# Shaping a nanobody interface against a halobacterial protein

A protein surface that mixes acidic side chains with leucines, alanines and exposed backbone poses a chemical problem: a binder must cover the nonpolar groups while compensating the polar ones for the water they lose. The largely helical site studied here, on a pterin-binding domain-containing protein from Halobacteria, was such a surface.

Target sequence: MNLKMAHEPNDADGLILNTLTEGRNSPQNLADKLDYSRQYVQNRLQLLNAAEFVENIGGGLYELTDKGRDEIGAPERDQLERVADALDEIEAAFERGDPEAARAALEQAQEAISDTNSND

Starting nanobody: EVQLVESGGGLVKPGGSLRLSCAASGFLGNVIVMAWFRQAPGKEREFVSAIASTGSINYADSVKGRFTISRDNAKNSLYLQMNSLRAEDTAVYYCAAPGPISIGSFVDYWGQGTLVTVSS

Modelled complex:
């Protein structure tokens, strides 16, 4: 019987917030992706909304606020910053002799360049 | 040690009122949000209301206009005034404080619950 009520470990809020860094999303899609029930995700979104980490933007969609991004440590980046980060990883991967990591980072840089004006 | 202790549950007739209280202790920092959830037999735990330290308040649609959440930040106490109670409000009511998200582990703190029974 696990009815200890002082606290429960809860990865769900972090997973929801991390998924929302990829763009706006619905409770049903979040539930399907994260293998939770829709009611559970809706409950967590209500709490996150009260904390001002997410906002309901209409049409059943939620998106991450600037406060929510700050809380999870995933700062908003522009395209140039994403390219710069990928280039830094390419250099680091060659310095440690890891050509597969360098190839992966090159692909990330190319994808960031191809995403010229955000996700459509 | 973090503790949340609910009180004020009981048996009431439809149309009646109850006031729930939650005493919170052992938190090392600002408790950004406190909330009430409830769980009826055979159902998932569902969101009732939340109040942030900023004063921002959310209610579930099913309780808007009947329930009022309030918070005493100095005492770390949370209250729920429940009016015009209905049979469908019968549930165990839980006080909750979401854990800090920014420390890489999302831990919820929950009380043991207080039973509210609305029955003729």
């Amino acid at each position: 019987m696990n009815l200890k009520m002082a606290h429960e470990p809860n990865d769900a809020d972090g997973l929801i917030l991390n998924t929302l860094t990829e763009g706006r999303n619905s409770p049903q899609n979040l539930a399907d992706k994260l293998d939770y029930s829709r009611q559970y995700v809706q409950n967590r979104l209500q709490l996150l909304n009260a904390a001002e980490f997410v906002e309901n933007i209409g049409g059943g969609l939620y998106e991450l606020t600037d406060k929510g991004r700050d809380e999870i440590g995933a700062p908003e980046r522009d395209q140039l910053e994403r390219v710069a980060d990928a280039l830094d990883e390419i250099e680091a991967a060659f310095e440690r002799g890891d050509p597969e990591a360098a190839r992966a980072a090159l692909e990330q840089a190319q994808e960031a360049i191809s995403d010229t004006n955000s996700n459509d | 040690e973090v503790q949340l202790v609910e009180s004020g549950g009981g048996l009431v007739k439809p149309g009646g009122s109850l006031r729930l209280s939650c005493a919170a202790s052992g938190f090392l920092g600002n408790v950004i949000v406190m909330a009430w959830f409830r769980q009826a037999p055979g159902k998932e735990r569902e969101f009732v209301s939340a109040i942030a330290s900023t004063g921002s308040i959310n209610y579930a649609d099913s309780v808007k206009g009947r329930f009022t959440i309030s918070r005493d930040n100095a005492k770390n106490s949370l209250y729920l005034q429940m009016n015009s109670l209905r049979a469908e409000d019968t549930a165990v009511y839980y006080c909750a404080a979401p854990g800090p998200i920014s420390i890489g582990s999302f831990v919820d703190y929950w009380g043991q619950g207080t039973l509210v029974t609305v029955s003729s």

All structures and binding outcomes were predicted computationally, and none was measured. Each candidate carried one replacement in the nanobody and was compared with the baseline, the best design up to that point. Numbering is sequential along each chain and follows no antibody scheme.

## CDR3 and the target's Glu71 region

The first candidate changed proline 100 to arginine in CDR3, the third binding loop, where the proline only grazed target Glu71. It ranked far better and became the baseline. Arg100 lay against Glu71 and formed a salt bridge with it, so charge pairing probably drove the gain. Binder Ile32 and Ser56 also gained contacts, although Ile101 lost some.

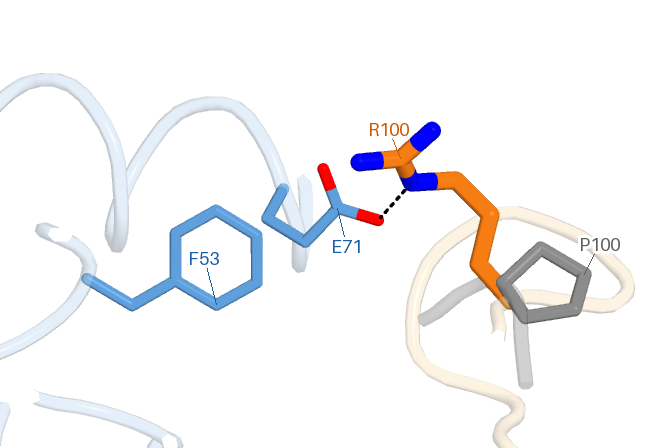
Proline 100 to arginine near target Phe53 and Glu71, with the old side chain gray, the new one orange and target residues blue. In every panel, a dashed line is a polar contact in that particular model; the text counts only contacts that most of the models share.

Changing isoleucine 103 to proline removed a side chain that rested on target Ile72. The replacement was predicted to be tolerated, with no advantage, and was not kept. Pro103 made little contact, but a new hydrogen bond from the binder's Gly104 backbone to target Glu71 may have helped compensate.

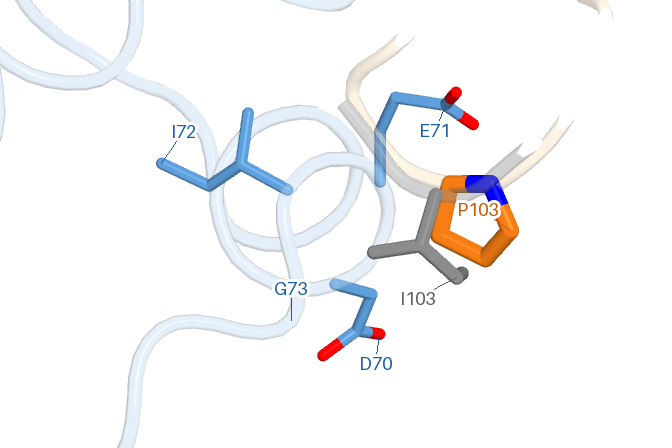
Isoleucine 103 to proline near target Asp70, Glu71, Ile72 and Gly73.

## Nonpolar contacts across the three loops

In CDR2, alanine 52 to arginine replaced a methyl group that scarcely reached target Ala50. This candidate ranked far worse. It could not be placed on the target with confidence, so crowding by the long, charged side chain remained only a possible explanation.

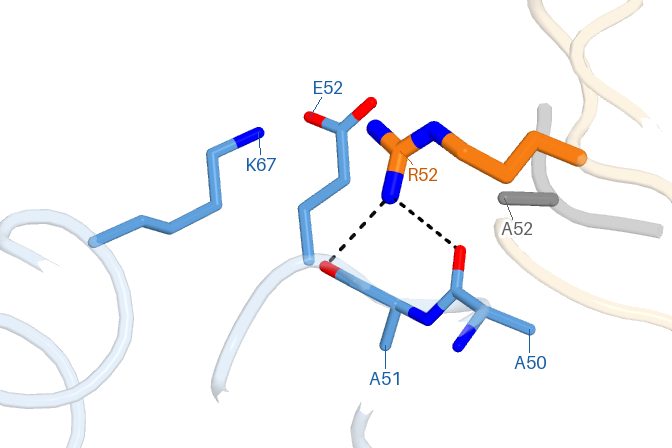
Alanine 52 to arginine near target Ala50, Ala51, Glu52 and Lys67.

Isoleucine 103 to leucine moved the branch point of the side chain touching target Ile72. The candidate was predicted to bind more weakly. Leu103 found no stable partner, and binder Arg100 lost its packing against target Glu71. Since proline had given up Ile72 without penalty, wider changes in the loop were the likelier cause.

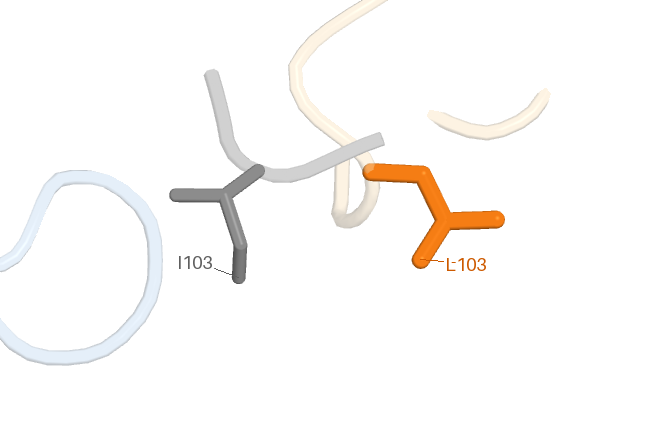
Isoleucine 103 to leucine, with the old binder overlaid on the new pose and no target residue near enough to draw.

In CDR1, valine 33 to alanine shortened a side chain that covered target Ala50 and Ala51. The result ranked worse. Ala33 held no consistent contact, and binder Ser56 and Asn58 each lost a hydrogen bond, suggesting that valine both filled space and steadied the neighboring CDR2.

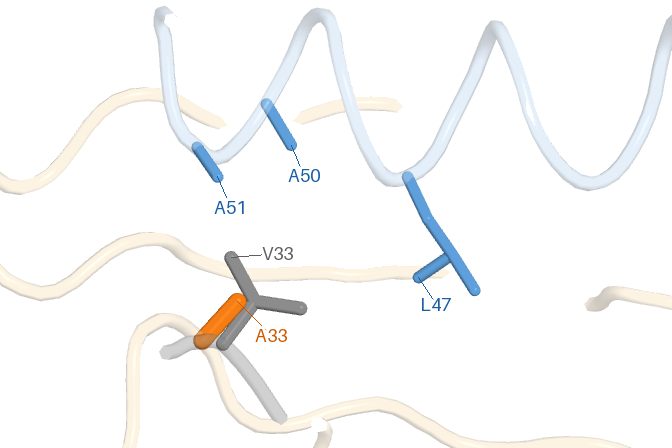
Valine 33 to alanine near target Leu47, Ala50 and Ala51.

## The target's N-terminal segment and the helix facing CDR2

Valine 107 to leucine lengthened a CDR3 residue lying against target His7 and Glu8. This replacement was predicted to be damaging. Leu107 met target Pro9 instead, the pose shifted, and binder Ile32 and Arg100 lost packing. The longer side chain apparently did not fit the original arrangement.

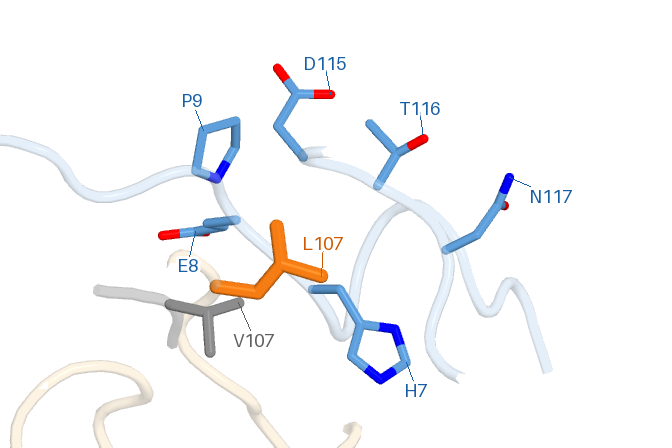
Valine 107 to leucine near target His7, Glu8 and Pro9, with the old binder overlaid on the new pose.

The next candidate changed asparagine 58 to valine in CDR2. The asparagine had hydrogen-bonded to the target's Asn49 and Gln46 backbone and touched its Ala50. The ranking was about the same, and the baseline stood. Val58 lay against Asn49 and Ala50 in a shifted pose, where a new salt bridge between binder Arg45 and target Glu8 may have offset the lost hydrogen bonds.

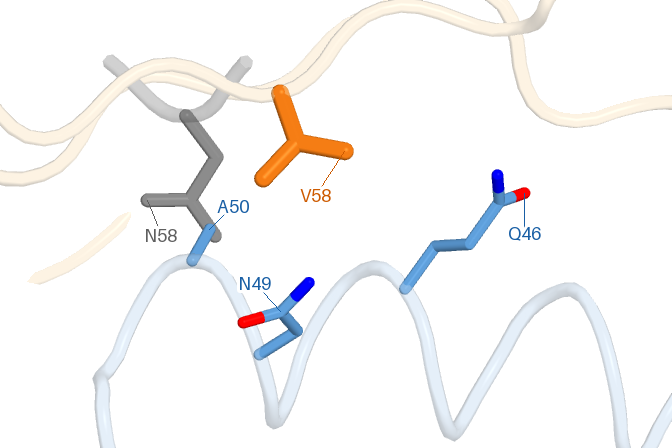
Asparagine 58 to valine near target Gln46, Asn49 and Ala50.

Valine 107 to asparagine put a polar amide where valine had touched target His7 and Glu8. Weaker binding was predicted. Asn107 retained only His7, while binder Gly104 and Phe106 lost contacts with target Glu71. Valine's compact, branched shape may therefore have helped position the rest of CDR3.

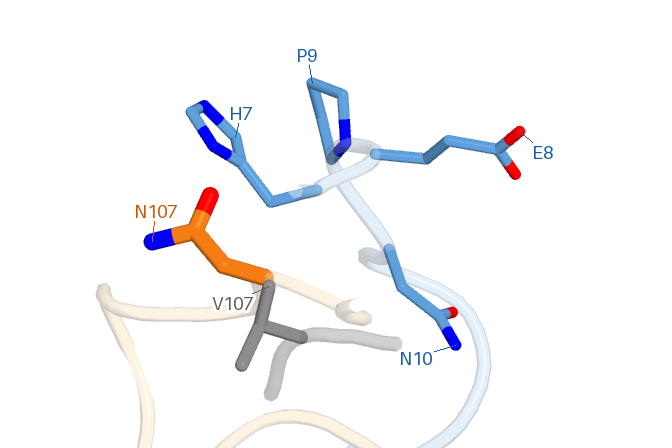
Valine 107 to asparagine near target His7, Glu8, Pro9 and Asn10.

Serine 56 to asparagine altered a CDR2 residue that hydrogen-bonded to the backbone of target Ala50. The candidate was predicted to bind more tightly, and Asn56 joined Arg100 in the baseline. The new residue bonded to the backbone of both target Asn49 and Ala50. Carbonyls near a helix end often lack partners, and the longer amide, with two hydrogens to donate, probably served them better.

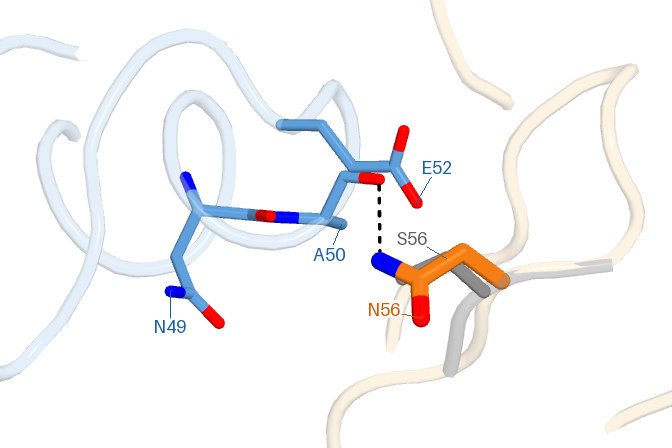
Serine 56 to asparagine near target Asn49, Ala50 and Glu52.

## Backbone contacts of CDR2 and CDR3

Glycine 104 to phenylalanine added a ring where the CDR3 backbone hydrogen-bonded to the backbone of target Glu71. It ranked worse. Phe104 reached target Pro75, but binder Ile32, Ile103 and Phe106 each lost a contact. The loop may have needed glycine's small size or flexibility to settle against the target.

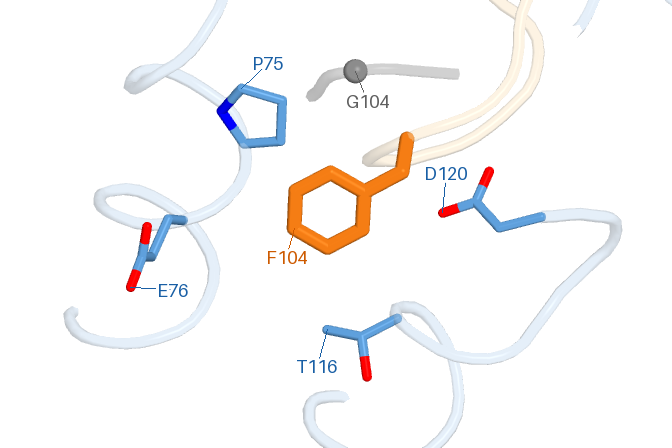
Glycine 104 to phenylalanine near target Pro75 and Glu76, with the old binder overlaid on the new pose.

Asparagine 56 to aspartate preserved the shape of the residue bonded to the target backbone at Asn49 and Ala50, while adding a negative charge. The candidate was predicted to bind far more weakly. Both hydrogen bonds disappeared, Asp56 sat near target Glu52, and the pose moved. A carboxylate cannot donate to carbonyls, and repulsion probably compounded that loss.

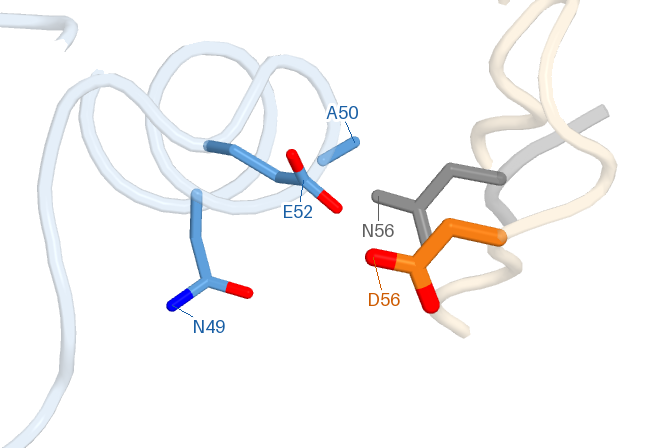
Asparagine 56 to aspartate near target Asn49, Ala50 and Glu52.

Phenylalanine 106 to asparagine removed a CDR3 ring that contacted target Asp13, Gly14, Leu17 and Glu71. The replacement was predicted to be damaging. A backbone hydrogen bond to target Asn10 survived, but the ring's contacts did not, presumably because a small amide could not cover the same surface.

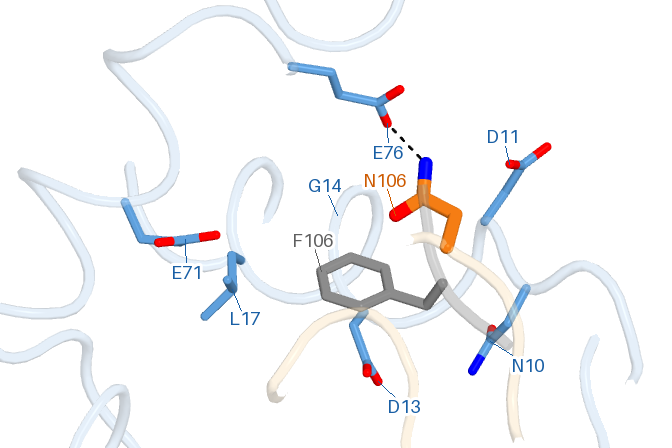
Phenylalanine 106 to asparagine near target Asn10, Asp13, Gly14, Leu17 and Glu71.

Aspartate 108 to tryptophan replaced a CDR3 residue that formed a salt bridge with target Arg44 and hydrogen bonds with target Asn10 and the Glu8 backbone, while lying near the like charge of target Asp13. The candidate ranked far worse. Trp108 bonded to Asp13 and leaned on target Arg44 and Leu47, but binder Pro98 and Phe106 lost packing. Losing the polar network and adding bulk seemed to outweigh any relief from repulsion.

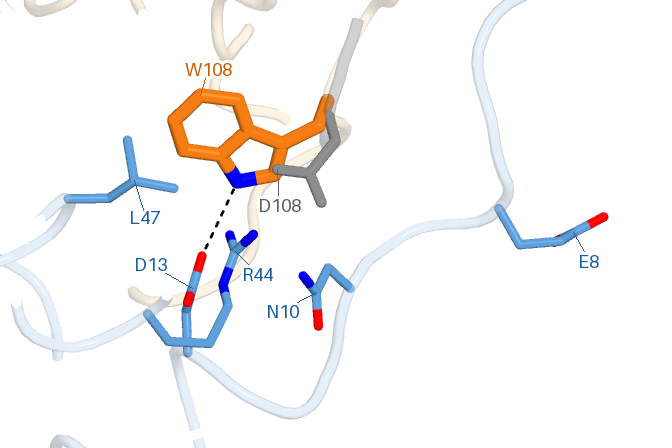
Aspartate 108 to tryptophan near target Glu8, Asn10, Asp13, Arg44 and Leu47.

Asparagine 58 to histidine introduced a ring where the amide bonded to target Gln46 and Asn49 and touched Ala50. Much weaker binding was predicted. His58 rested on Asn49 and Ala50 without hydrogen bonds, the pose shifted, and binder Asn56 lost its bond to the Asn49 backbone. Because valine had been tolerated without the amide's bonds, albeit in an earlier baseline, histidine's size or shape was the more plausible cause.

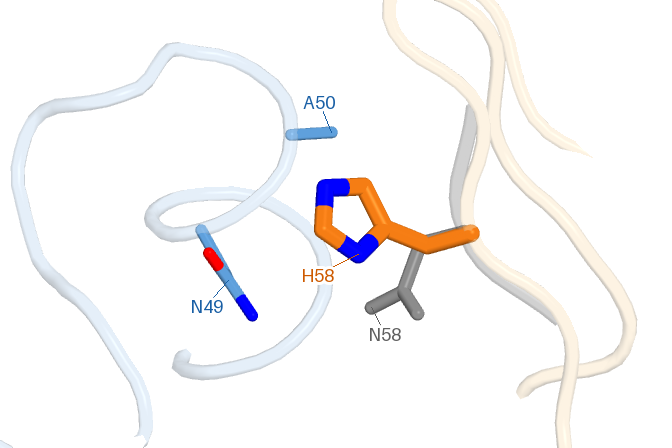
Asparagine 58 to histidine near target Asn49 and Ala50, with the old binder overlaid on the new pose.

## CDR3 side chains against the target helices

Proline 98 to phenylalanine enlarged a residue whose only partner was target Leu47. The replacement was predicted to be advantageous and was carried forward with Asn56 and Arg100. Phe98 kept Leu47 and also reached target Asp13 and Leu48, while binder Phe106 gained target Phe53. The ring probably covered the leucine patch more completely than proline had.

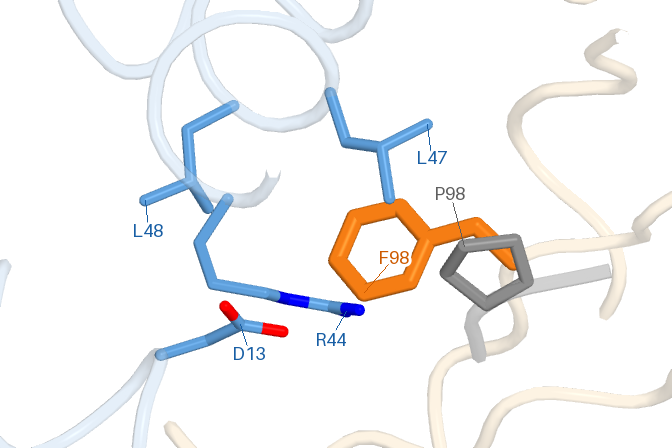
Proline 98 to phenylalanine near target Asp13, Arg44, Leu47 and Leu48.

Arginine 100 to lysine exchanged the cation that lay against target Glu71 and paired with its charge. The candidate ranked about level with the baseline, and arginine was retained. Lys100 preserved both the packing and the salt bridge, suggesting that a long, positive side chain mattered more than the particular charged group.

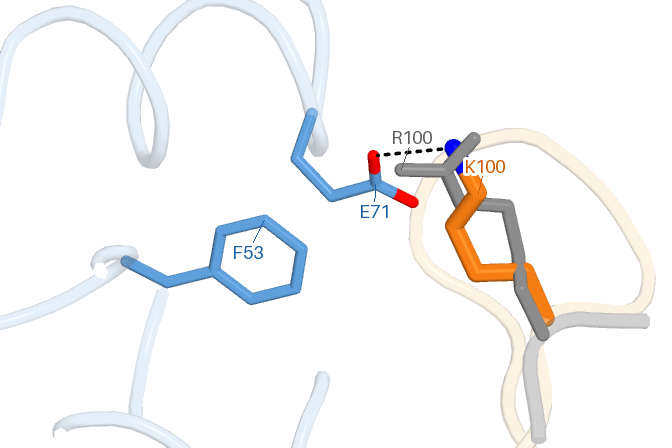
Arginine 100 to lysine near target Phe53 and Glu71.

Phenylalanine 106 to asparagine was also tested in the baseline containing Phe98, where the ring at 106 touched target Asp13, Leu17, Phe53 and Glu71. It again ranked worse. Asn106 made additional contacts with target Asn10 but none with the ring's partners, and binder Phe98 lost target Asp13 and Leu48. Extra hydrogen bonding apparently could not replace broad aromatic packing.

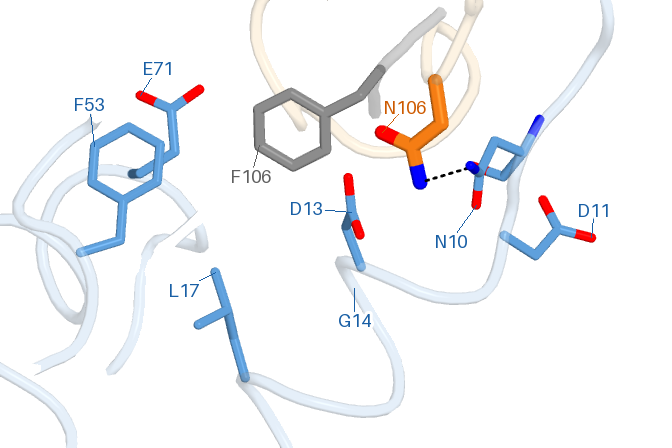
Phenylalanine 106 to asparagine near target Asn10, Asp13, Leu17, Phe53 and Glu71.

## The interface as a whole

The best design combined proline 100 to arginine, serine 56 to asparagine and proline 98 to phenylalanine. It ranked far better than the starting nanobody, and its interface was predicted with confidence.

Final sequence: EVQLVESGGGLVKPGGSLRLSCAASGFLGNVIVMAWFRQAPGKEREFVSAIASTGNINYADSVKGRFTISRDNAKNSLYLQMNSLRAEDTAVYYCAAFGRISIGSFVDYWGQGTLVTVSS

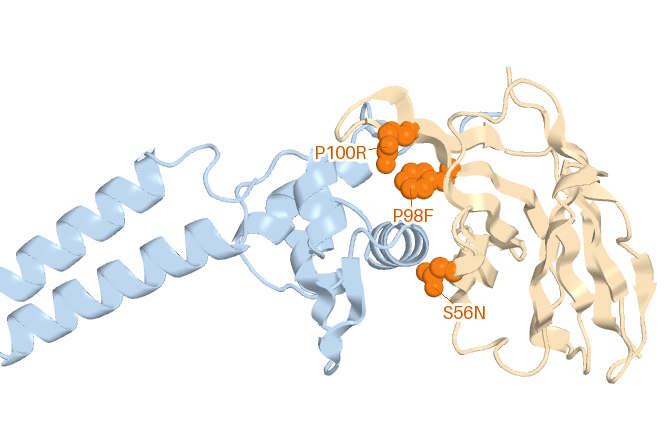
The final complex, with the target pale blue, the binder pale orange and the side chains that differ from the start as orange spheres.

In CDR3, the predictions favored aromatic packing alongside two salt bridges. Binder Phe98 covered target Leu47 and Leu48, and binder Phe106 covered target Leu17 and Phe53. Arginine or lysine at 100 paired with target Glu71, and aspartate at 108 with target Arg44. Around target Ala50, they favored a neutral hydrogen-bond donor, asparagine, at binder position 56, valine at 33, and asparagine or valine at 58. The nanobody's framework residues Phe37, Glu44, Arg45 and Phe47 also contacted the target but were not varied.

The predictions disfavored a negative charge at binder position 56, bulky replacements at 52, 58, 104 and 108, and smaller side chains at 33 and 106. Even leucine ranked below the binder's Ile103 and Val107, suggesting that side-chain shape mattered at these positions as well as nonpolar character.